The target is a YbjN domain-containing protein from a Rhodobiaceae bacterium.

Target sequence: MITRLVAATVFMIFAGNLAHAENLTADNPESIAAAIRDMGYRAEMTTDSKGKPKIASSAEGVNFSIYFYGCDEKNLGCDSIQLQAGFDFNKGLPDSVATDWNSRKRYAKAAMTKDGDPIIRFDVNLDKDGVSRSNFEDTFKIWSLLLVQFKQHIGWKG

Starting minibinder: MSSPSPLTEAYLVAFDQIIAELEHLGEDTTEARALLAAFADGDDDAFVALLSLERDYEDAVARHGAPTEAQRARLRAKVRRRQERRRARQ

The two are predicted to dock like this:
């Protein structure tokens, strides 16, 4: 029951190779948000509670955030990002949900809040020369696939 | 117990189509077919490796020219049938 949007997104990626200017770095948060929008996803620039850049995004029916780390005293010049999604359950889940995921999965890792709410996190180093747009696009595809798998793993109904 | 998500199924179809077009162009796809089978079995490292297929395809098209739309449509039908047979075995 995949939507036509998901299928179109996959085929659009195969249909073109858009060579755009500069590599993506964490010290230019708008470049990250723009790359996500160019893939057809929502990306809104905002800030975290400490004034650091943050992107609000969504994929595969999951809202998530991209946090920026390694920023200077002016909340600029950041060197890395973390994609993070949290899932609030009425009753907490056991810690084994996270340890089972982490023992078998690469790239994105799970954690549990004190209330037993699962979190999935994906850290990406983007300092210095950063990464090409096509490299970041692959990272985002990996994240999106893992979000779907994580929903199945935790029994998330939406 | 766990079934592939709609996103996983979409990727399985998309990768199979690229591989089928590479085969039509005369490329050796032995490794890509092994990776596709591994991805269908839940191997995320195989998925990551398969993301390189777009570049491989662009290189092959540069060497041989692209398949025609009629050829791609025939390959889509073959891919659809192959993927339906895989799903029926799960």
């Amino acid at each position: 029951m995949i939507t036509r949007l998901v299928a179109a997104t996959v085929f659009m990626i195969f249909a073109g190779n858009l060579a755009h200017a500069e590599n993506l770095t964490a010290d230019n948060p708008e470049s990250i948000a723009a790359a996500i929008r160019d893939m057809g996803y929502r990306a809104e620039m905002t800030t975290d509670s400490k004034g650091k850049p943050k992107i609000a995004s969504s994929a595969e029916g999951v809202n998530f955030s991209i946090y920026f780390y390694g920023c200077d005293e002016k909340n600029l010049g950041c060197d890395s990002i973390q994609l993070q999604a949290g899932f609030d359950f009425n009753k907490g889940l056991p810690d084994s949900v996270a340890t089972d995921w982490n023992s078998r999965k690469r790239y994105a890792k799970a954690a549990m809040t004190k209330d037993g709410d699962p979190i999935i996190r994906f850290d990406v180093n983007l300092d210095k020369d950063g990464v090409s747009r096509s490299n970041f696009e692959d990272t985002f595809k990996i994240w999106s696939l893992l979000l779907v798998q994580f929903k199945q793993h935790i029994g998330w109904k939406g | 117990m766990s079934s592939p998500s709609p996103l996983t199924e979409a990727y399985l179809v998309a990768f199979d189509q690229i591989i089928a077009e590479l085969e039509h162009l005369g490329e050796d796809t032995t490794e890509a077919r092994a990776l596709l089978a591994a991805f269908a079995d839940g191997d995320d490292d195989a998925f990551v490796a398969l993301l390189s297929l777009e570049r491989d395809y662009e290189d092959a098209v540069a060497r041989h020219g692209a398949p025609t739309e009629a050829q791609r449509a025939r390959l889509r039908a073959k891919v659809r049938r192959r993927q339906e047979r895989r799903r029926a075995r799960q």

All structures and binding effects described here are computed, not measured.

## Candidate 1: S3D/T8I

Binder S3, in the opening loop, hydrogen-bonds to the backbone of target Q152, while T8 on helix 1 only grazes target L145. With both replacements, the modelled interaction gets stronger, and they are carried forward.

D3 loses the hydrogen bond, but the pose shifts so that binder I8 and F39 rest against target L145 in place of L7. Better nonpolar cover for that leucine is a plausible cause, though neither replacement is tested alone.

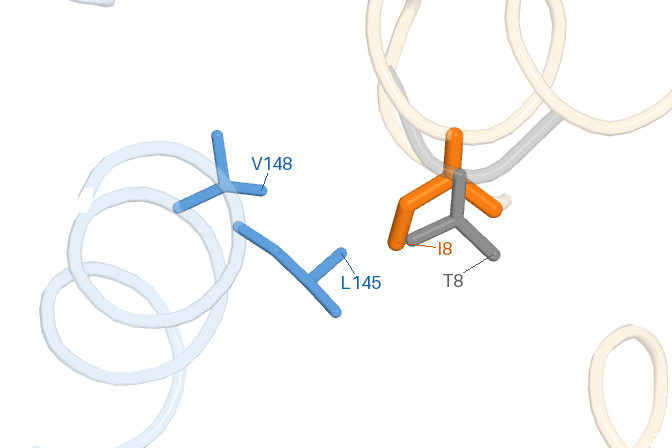
T8I beside target L145 and V148, with the old side chain gray, the new one orange and target residues blue. Throughout, dashed lines are the polar contacts of just the one model drawn; the discussion ignores those that don't recur across predictions.

## Candidate 2: D59E

Binder D59, on helix 3, has no lasting contact with the target. Lengthening it leaves the modelled interaction about the same, so D59 stays. E59 also finds no partner, which probably explains the indifference.

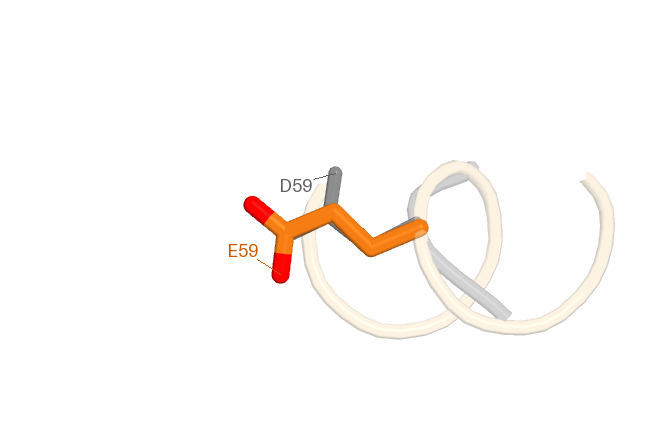
D59E, with no target residue near enough to draw.

## Candidate 3: L7Q/Y11K/F39M/F47L

On helix 1, L7 touches target E60, S144 and V148, and Y11 brushes target K141. Binder F39 (helix 2) and F47 (helix 3) share target L145, with F47 also reaching target K141 and I142.

The modelled interaction gets much weaker, and no reliable pose emerges. Removing so much hydrophobic surface may be responsible, but no single replacement can be blamed.

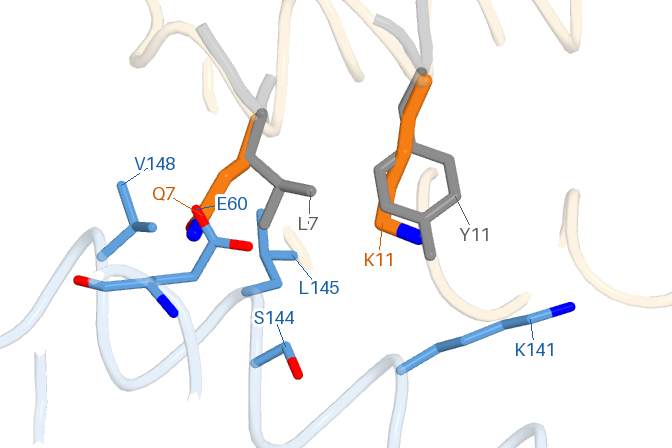
L7Q/Y11K laid onto the earlier pose, near target E60, K141 and V148.

## Candidate 4: Y11F/D45E

Binder Y11 lightly touches target K141, and D45 on helix 3 forms a salt bridge with target R106. Compared with the best design so far, the modelled interaction gets weaker.

F11 lies against the lysine and E45 keeps the bridge, but the shifted pose brings binder E54 near target D138. Repulsion between those acids could contribute, as could the missing tyrosine hydroxyl.

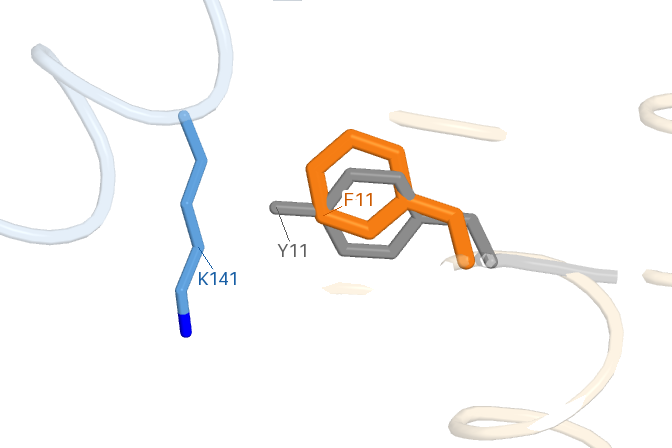
Y11F beside target K141.

## Candidate 5: S5P/L51K

Binder S5 skims target V148 and Q152 from the loop, while L51 on helix 3 sits against target D138. This pair makes the modelled interaction much weaker, leaving no dependable pose. Lysine might seem a natural partner for aspartate, but leucine's packing may matter more, or proline may distort the loop.

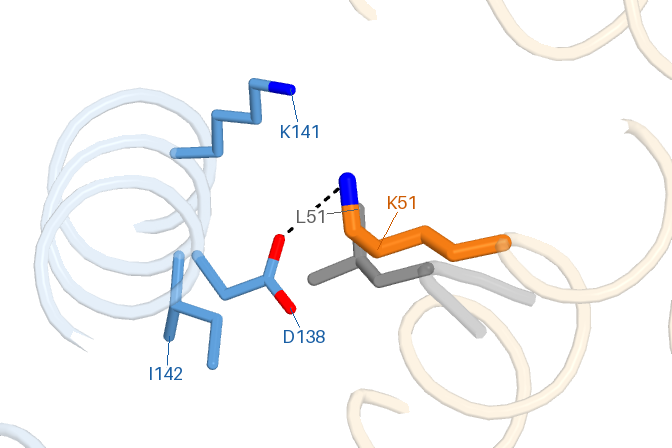
L51K near target D138, K141 and I142.

## Candidate 6: S5L/Y11R/F39Y/L51R

Binder S5 and Y11 make only glancing contacts, whereas F39 meets target L145 and L51 meets target D138. The modelled interaction weakens sharply, and the binder cannot be placed with confidence. Arginines near target K141 could be repelled, and a hydroxyl may suit the leucine patch poorly.

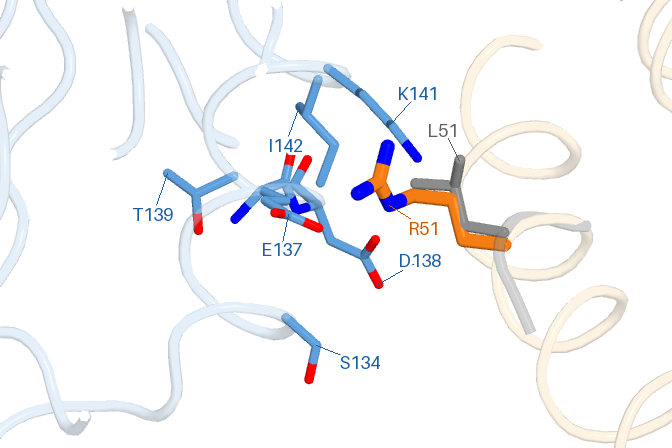
L51R overlaid on the earlier pose, near target D138, K141 and I142.

## Candidate 7: I8W/V48A

Binder I8 covers target L145, and V48 on helix 3 nestles against target Y107 and I142. The modelled interaction is essentially unchanged, and neither replacement is kept.

W8 and A48 retain those partners. In the shifted pose, binder D44 trades its hydrogen bond to target Q149 for one to the backbone of target R106, so gains and losses may cancel.

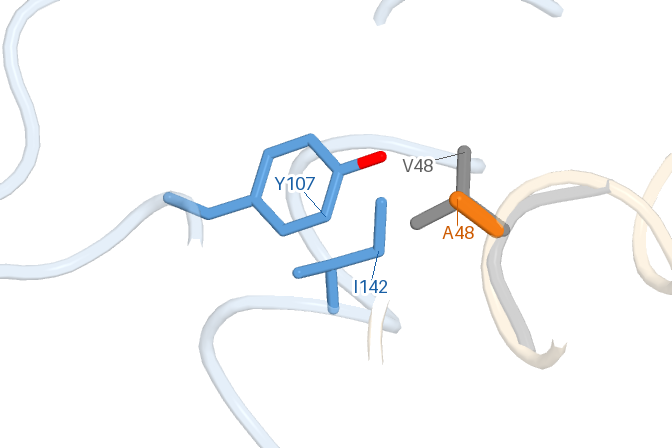
V48A by target Y107 and I142, with the old binder laid onto the new pose.

## Candidate 8: L7Y/I8V/V48F/E54Q

Binder L7 contacts target E60, S144 and V148; I8 contacts target L145; V48 contacts target Y107 and I142; and E54 grazes target K141. The modelled interaction holds about level, so candidate 1 remains the best design so far.

Y7 adds contact with target L145 and a hydrogen bond to the backbone of target K141, and F48 reaches target R106. However, binder V8 and F39 draw away from target L145, perhaps offsetting those gains.

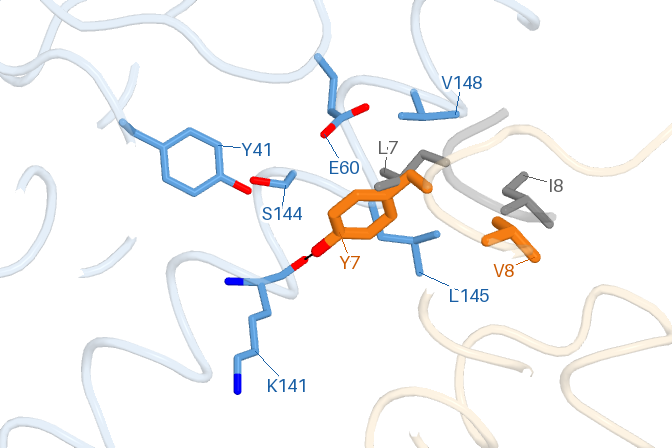
L7Y/I8V among target E60, K141, L145 and V148.

## Candidate 9: Y11R/F39I/D44Y/E54L

Binder D44, on helix 3, forms a salt bridge with target K105 and a hydrogen bond with target Q149. Binder F39 touches target L145, while Y11 and E54 skim target K141.

A much weaker modelled interaction results, without a trustworthy pose. Tyrosine may be too bulky at 44, though the other replacements could be equally responsible.

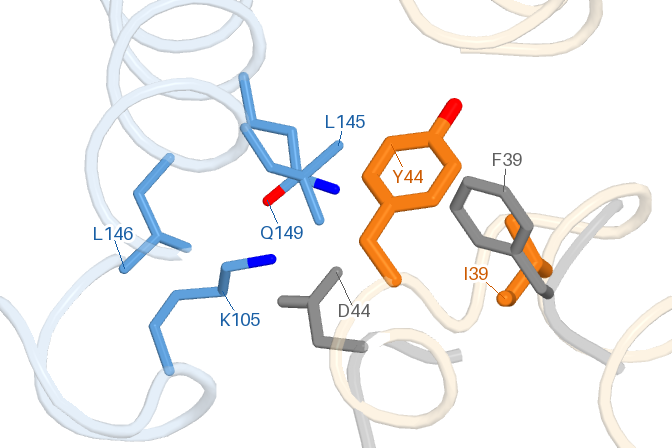
D44Y/F39I placed on the earlier pose, near target K105, L145 and Q149.

## Candidate 10: L7N/Y11E

Binder L7 lies against target E60, S144 and V148, with Y11 just reaching target K141. The modelled interaction becomes far weaker, and the pose is uncertain. A possible charge pair with the lysine apparently cannot make up for turning this face of helix 1 polar.

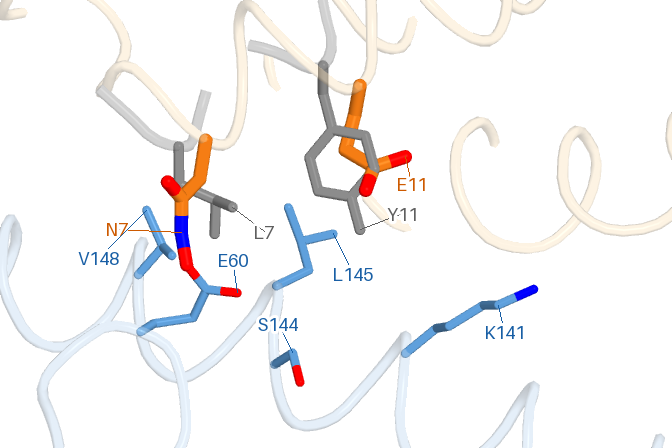
L7N/Y11E near target E60, K141 and V148.

## Candidate 11: D44N

Binder D44 pairs with target K105 and hydrogen-bonds to target Q149. Replacing acid with amide makes the modelled interaction stronger, and N44 joins the best design so far.

The hydrogen bond survives while the salt bridge disappears. Beside target L145 and L146, a neutral group may cost less to remove from water than a charged one, outweighing the bridge.

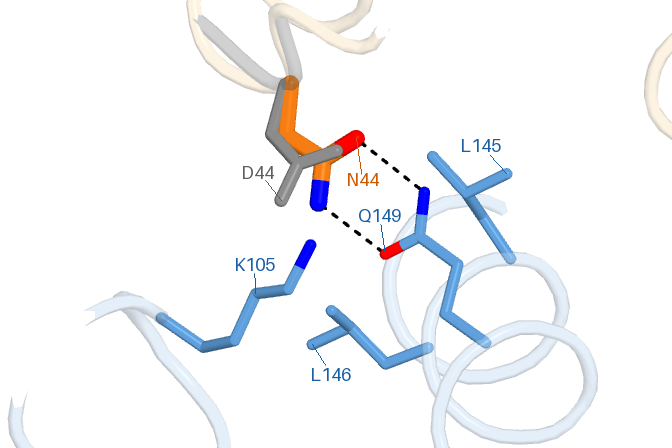
D44N near target K105, L145, L146 and Q149, with the old binder laid onto the new pose.

## Candidate 12: Y11F

Binder Y11 now rests against target K141. Removing just its hydroxyl weakens the modelled interaction. F11 still lies on the lysine, so the contacts do not explain the loss, but the result suggests Y11F also contributes in candidate 4.

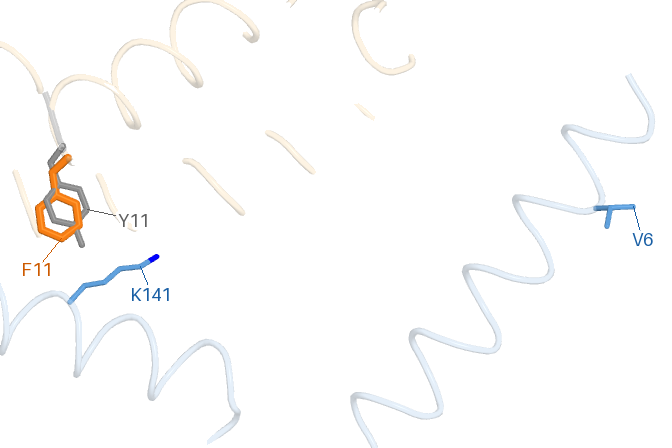
Y11F with target V6 and K141.

## Candidate 13: N44D/V48L/E58D/E84K

Binder N44 hydrogen-bonds to target Q149, and V48 touches target Y107 and I142; binder E58 and E84 have no steady partners. Here the modelled interaction gets weaker.

D44 regains the bridge to target K105, while L48 loses target Y107. Reversing the helpful D44N is a likely contributor, despite new contacts nearby.

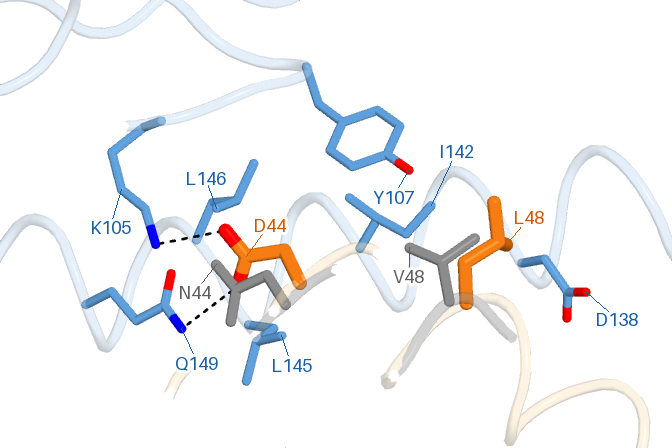
N44D/V48L near target K105, Y107, I142 and Q149.

## Candidate 14: I8A/Y11F/A14V/N44R

Binder I8, Y11 and N44 engage target L145, K141 and Q149 respectively, and A14 grazes target V10. The modelled interaction is much weaker, with no convincing pose. Y11F is already unfavorable alone; alanine probably adds a gap, and arginine may clash with target K105 and R106.

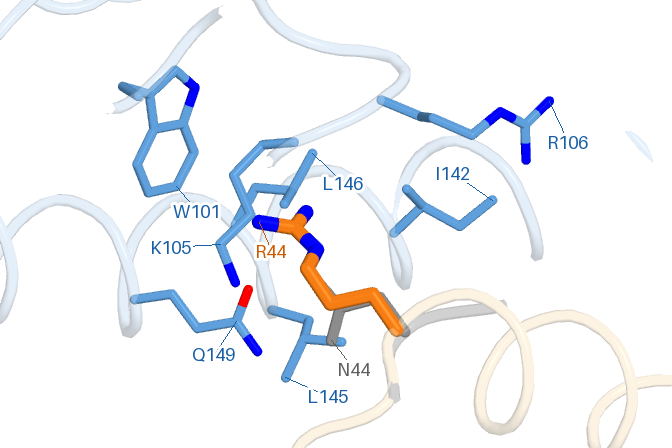
N44R superimposed on the earlier pose, near target K105, R106 and Q149.

## Candidate 15: L7I/A10Q

Binder L7 spans target E60, S144 and V148, while A10 brushes target T3. The two replacements leave the modelled interaction far weaker.

I7 retains only target E60, and Q10 has no stable contact. Isoleucine branches closer to the backbone and may lack the necessary reach, although A10Q could share the blame.

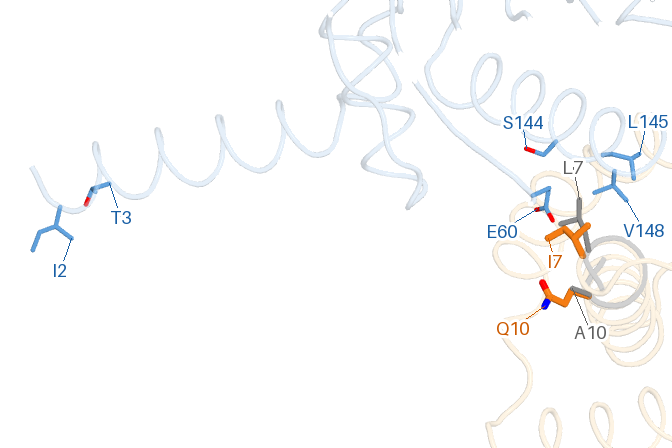
L7I/A10Q near target T3, E60, S144 and V148.

## Candidate 16: L7Y/H64N/K78E/E84R

Binder L7 touches target E60, S144 and V148, whereas binder H64 (helix 3), K78 and E84 (helix 4) make no persistent contact. The modelled interaction gets stronger, and all four replacements are kept.

Y7 preserves leucine's partners, adds target L145 and hydrogen-bonds to the backbone of target K141. Binder N44 gains target L145, and L51 gains target I142. Unlike in candidate 8, binder I8 and F39 stay on the leucine. Tyrosine is the likeliest cause, but the other replacements cannot be excluded.

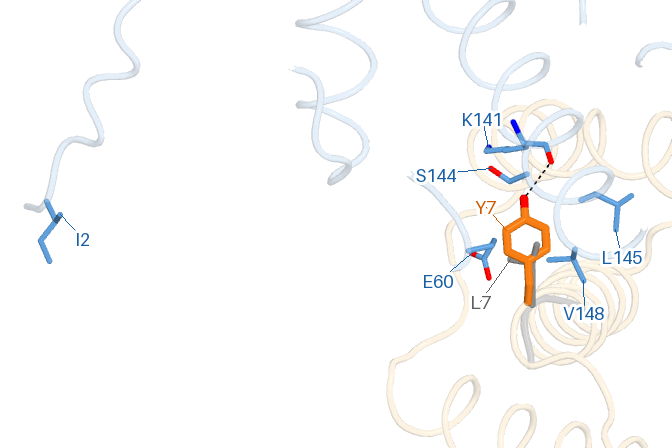
L7Y among target E60, K141, S144, L145 and V148.

## Candidate 17: I8S/F39L/D45N/V48Y

Binder I8 and F39 cover target L145, D45 pairs with target R106, and V48 meets target Y107 and I142. Against the best design so far, the modelled interaction gets much weaker, and no pose is reliable. Reduced nonpolar cover and a lost charge pair are both plausible causes.

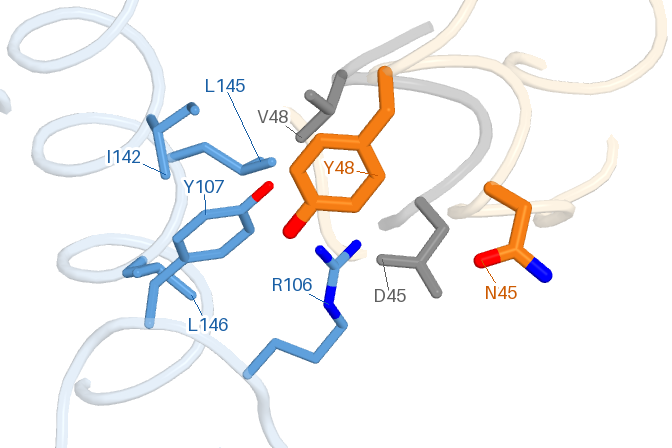
V48Y/D45N near target R106, Y107 and I142.

## Candidate 18: Y11F/F39M/D45E/V48F

Binder Y11, F39 and D45 contact target K141, L145 and R106 respectively, while V48 touches target Y107 and I142. The modelled interaction weakens greatly. With no credible pose to inspect, a reasonable guess is that the other replacements compound the cost of Y11F.

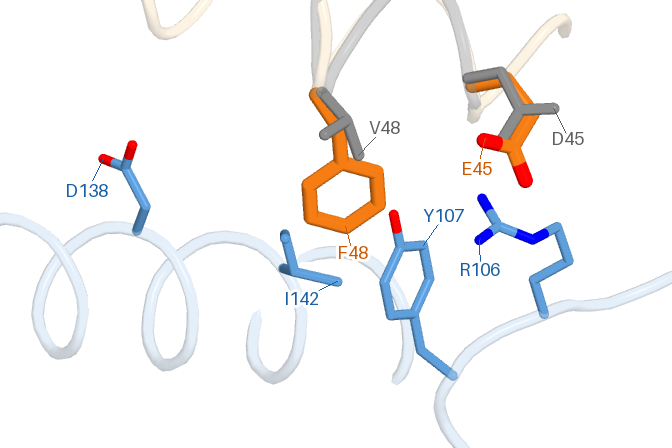
V48F/D45E laid onto the earlier pose, near target R106, Y107 and I142.

## What the predictions favor

The overall best is candidate 16, carrying S3D/L7Y/T8I/D44N/H64N/K78E/E84R. Its interface is confidently predicted, and its modelled interaction is much stronger than the starting design's.

Final sequence: MSDPSPYIEAYLVAFDQIIAELEHLGEDTTEARALLAAFADGDNDAFVALLSLERDYEDAVARNGAPTEAQRARLRAEVRRRQRRRRARQ

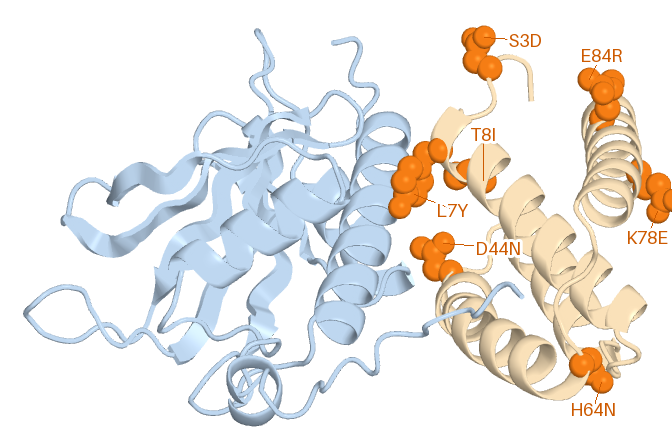
The final complex, with the target pale blue, the binder pale orange and side chains that differ from the start as orange spheres.

The predictions favor a hydrophobic face over target I142, L145 and V148, built from binder Y7, I8, F39, F47, V48 and L51. Position 7 appears to need reach, with tyrosine adding a backbone hydrogen bond, and position 11 prefers tyrosine to phenylalanine against target K141. Positions 8 and 48 tolerate some size changes in combination. Support for F39, F47 and L51 is less direct, since they only change alongside other residues.

At the polar edge, the models favor a neutral amide at binder 44 facing target Q149, and retain D45 against target R106. They argue against small polar or beta-branched residues at 7, charges at 11 or 51, and bulky or charged groups at 44, even where a salt bridge looks available.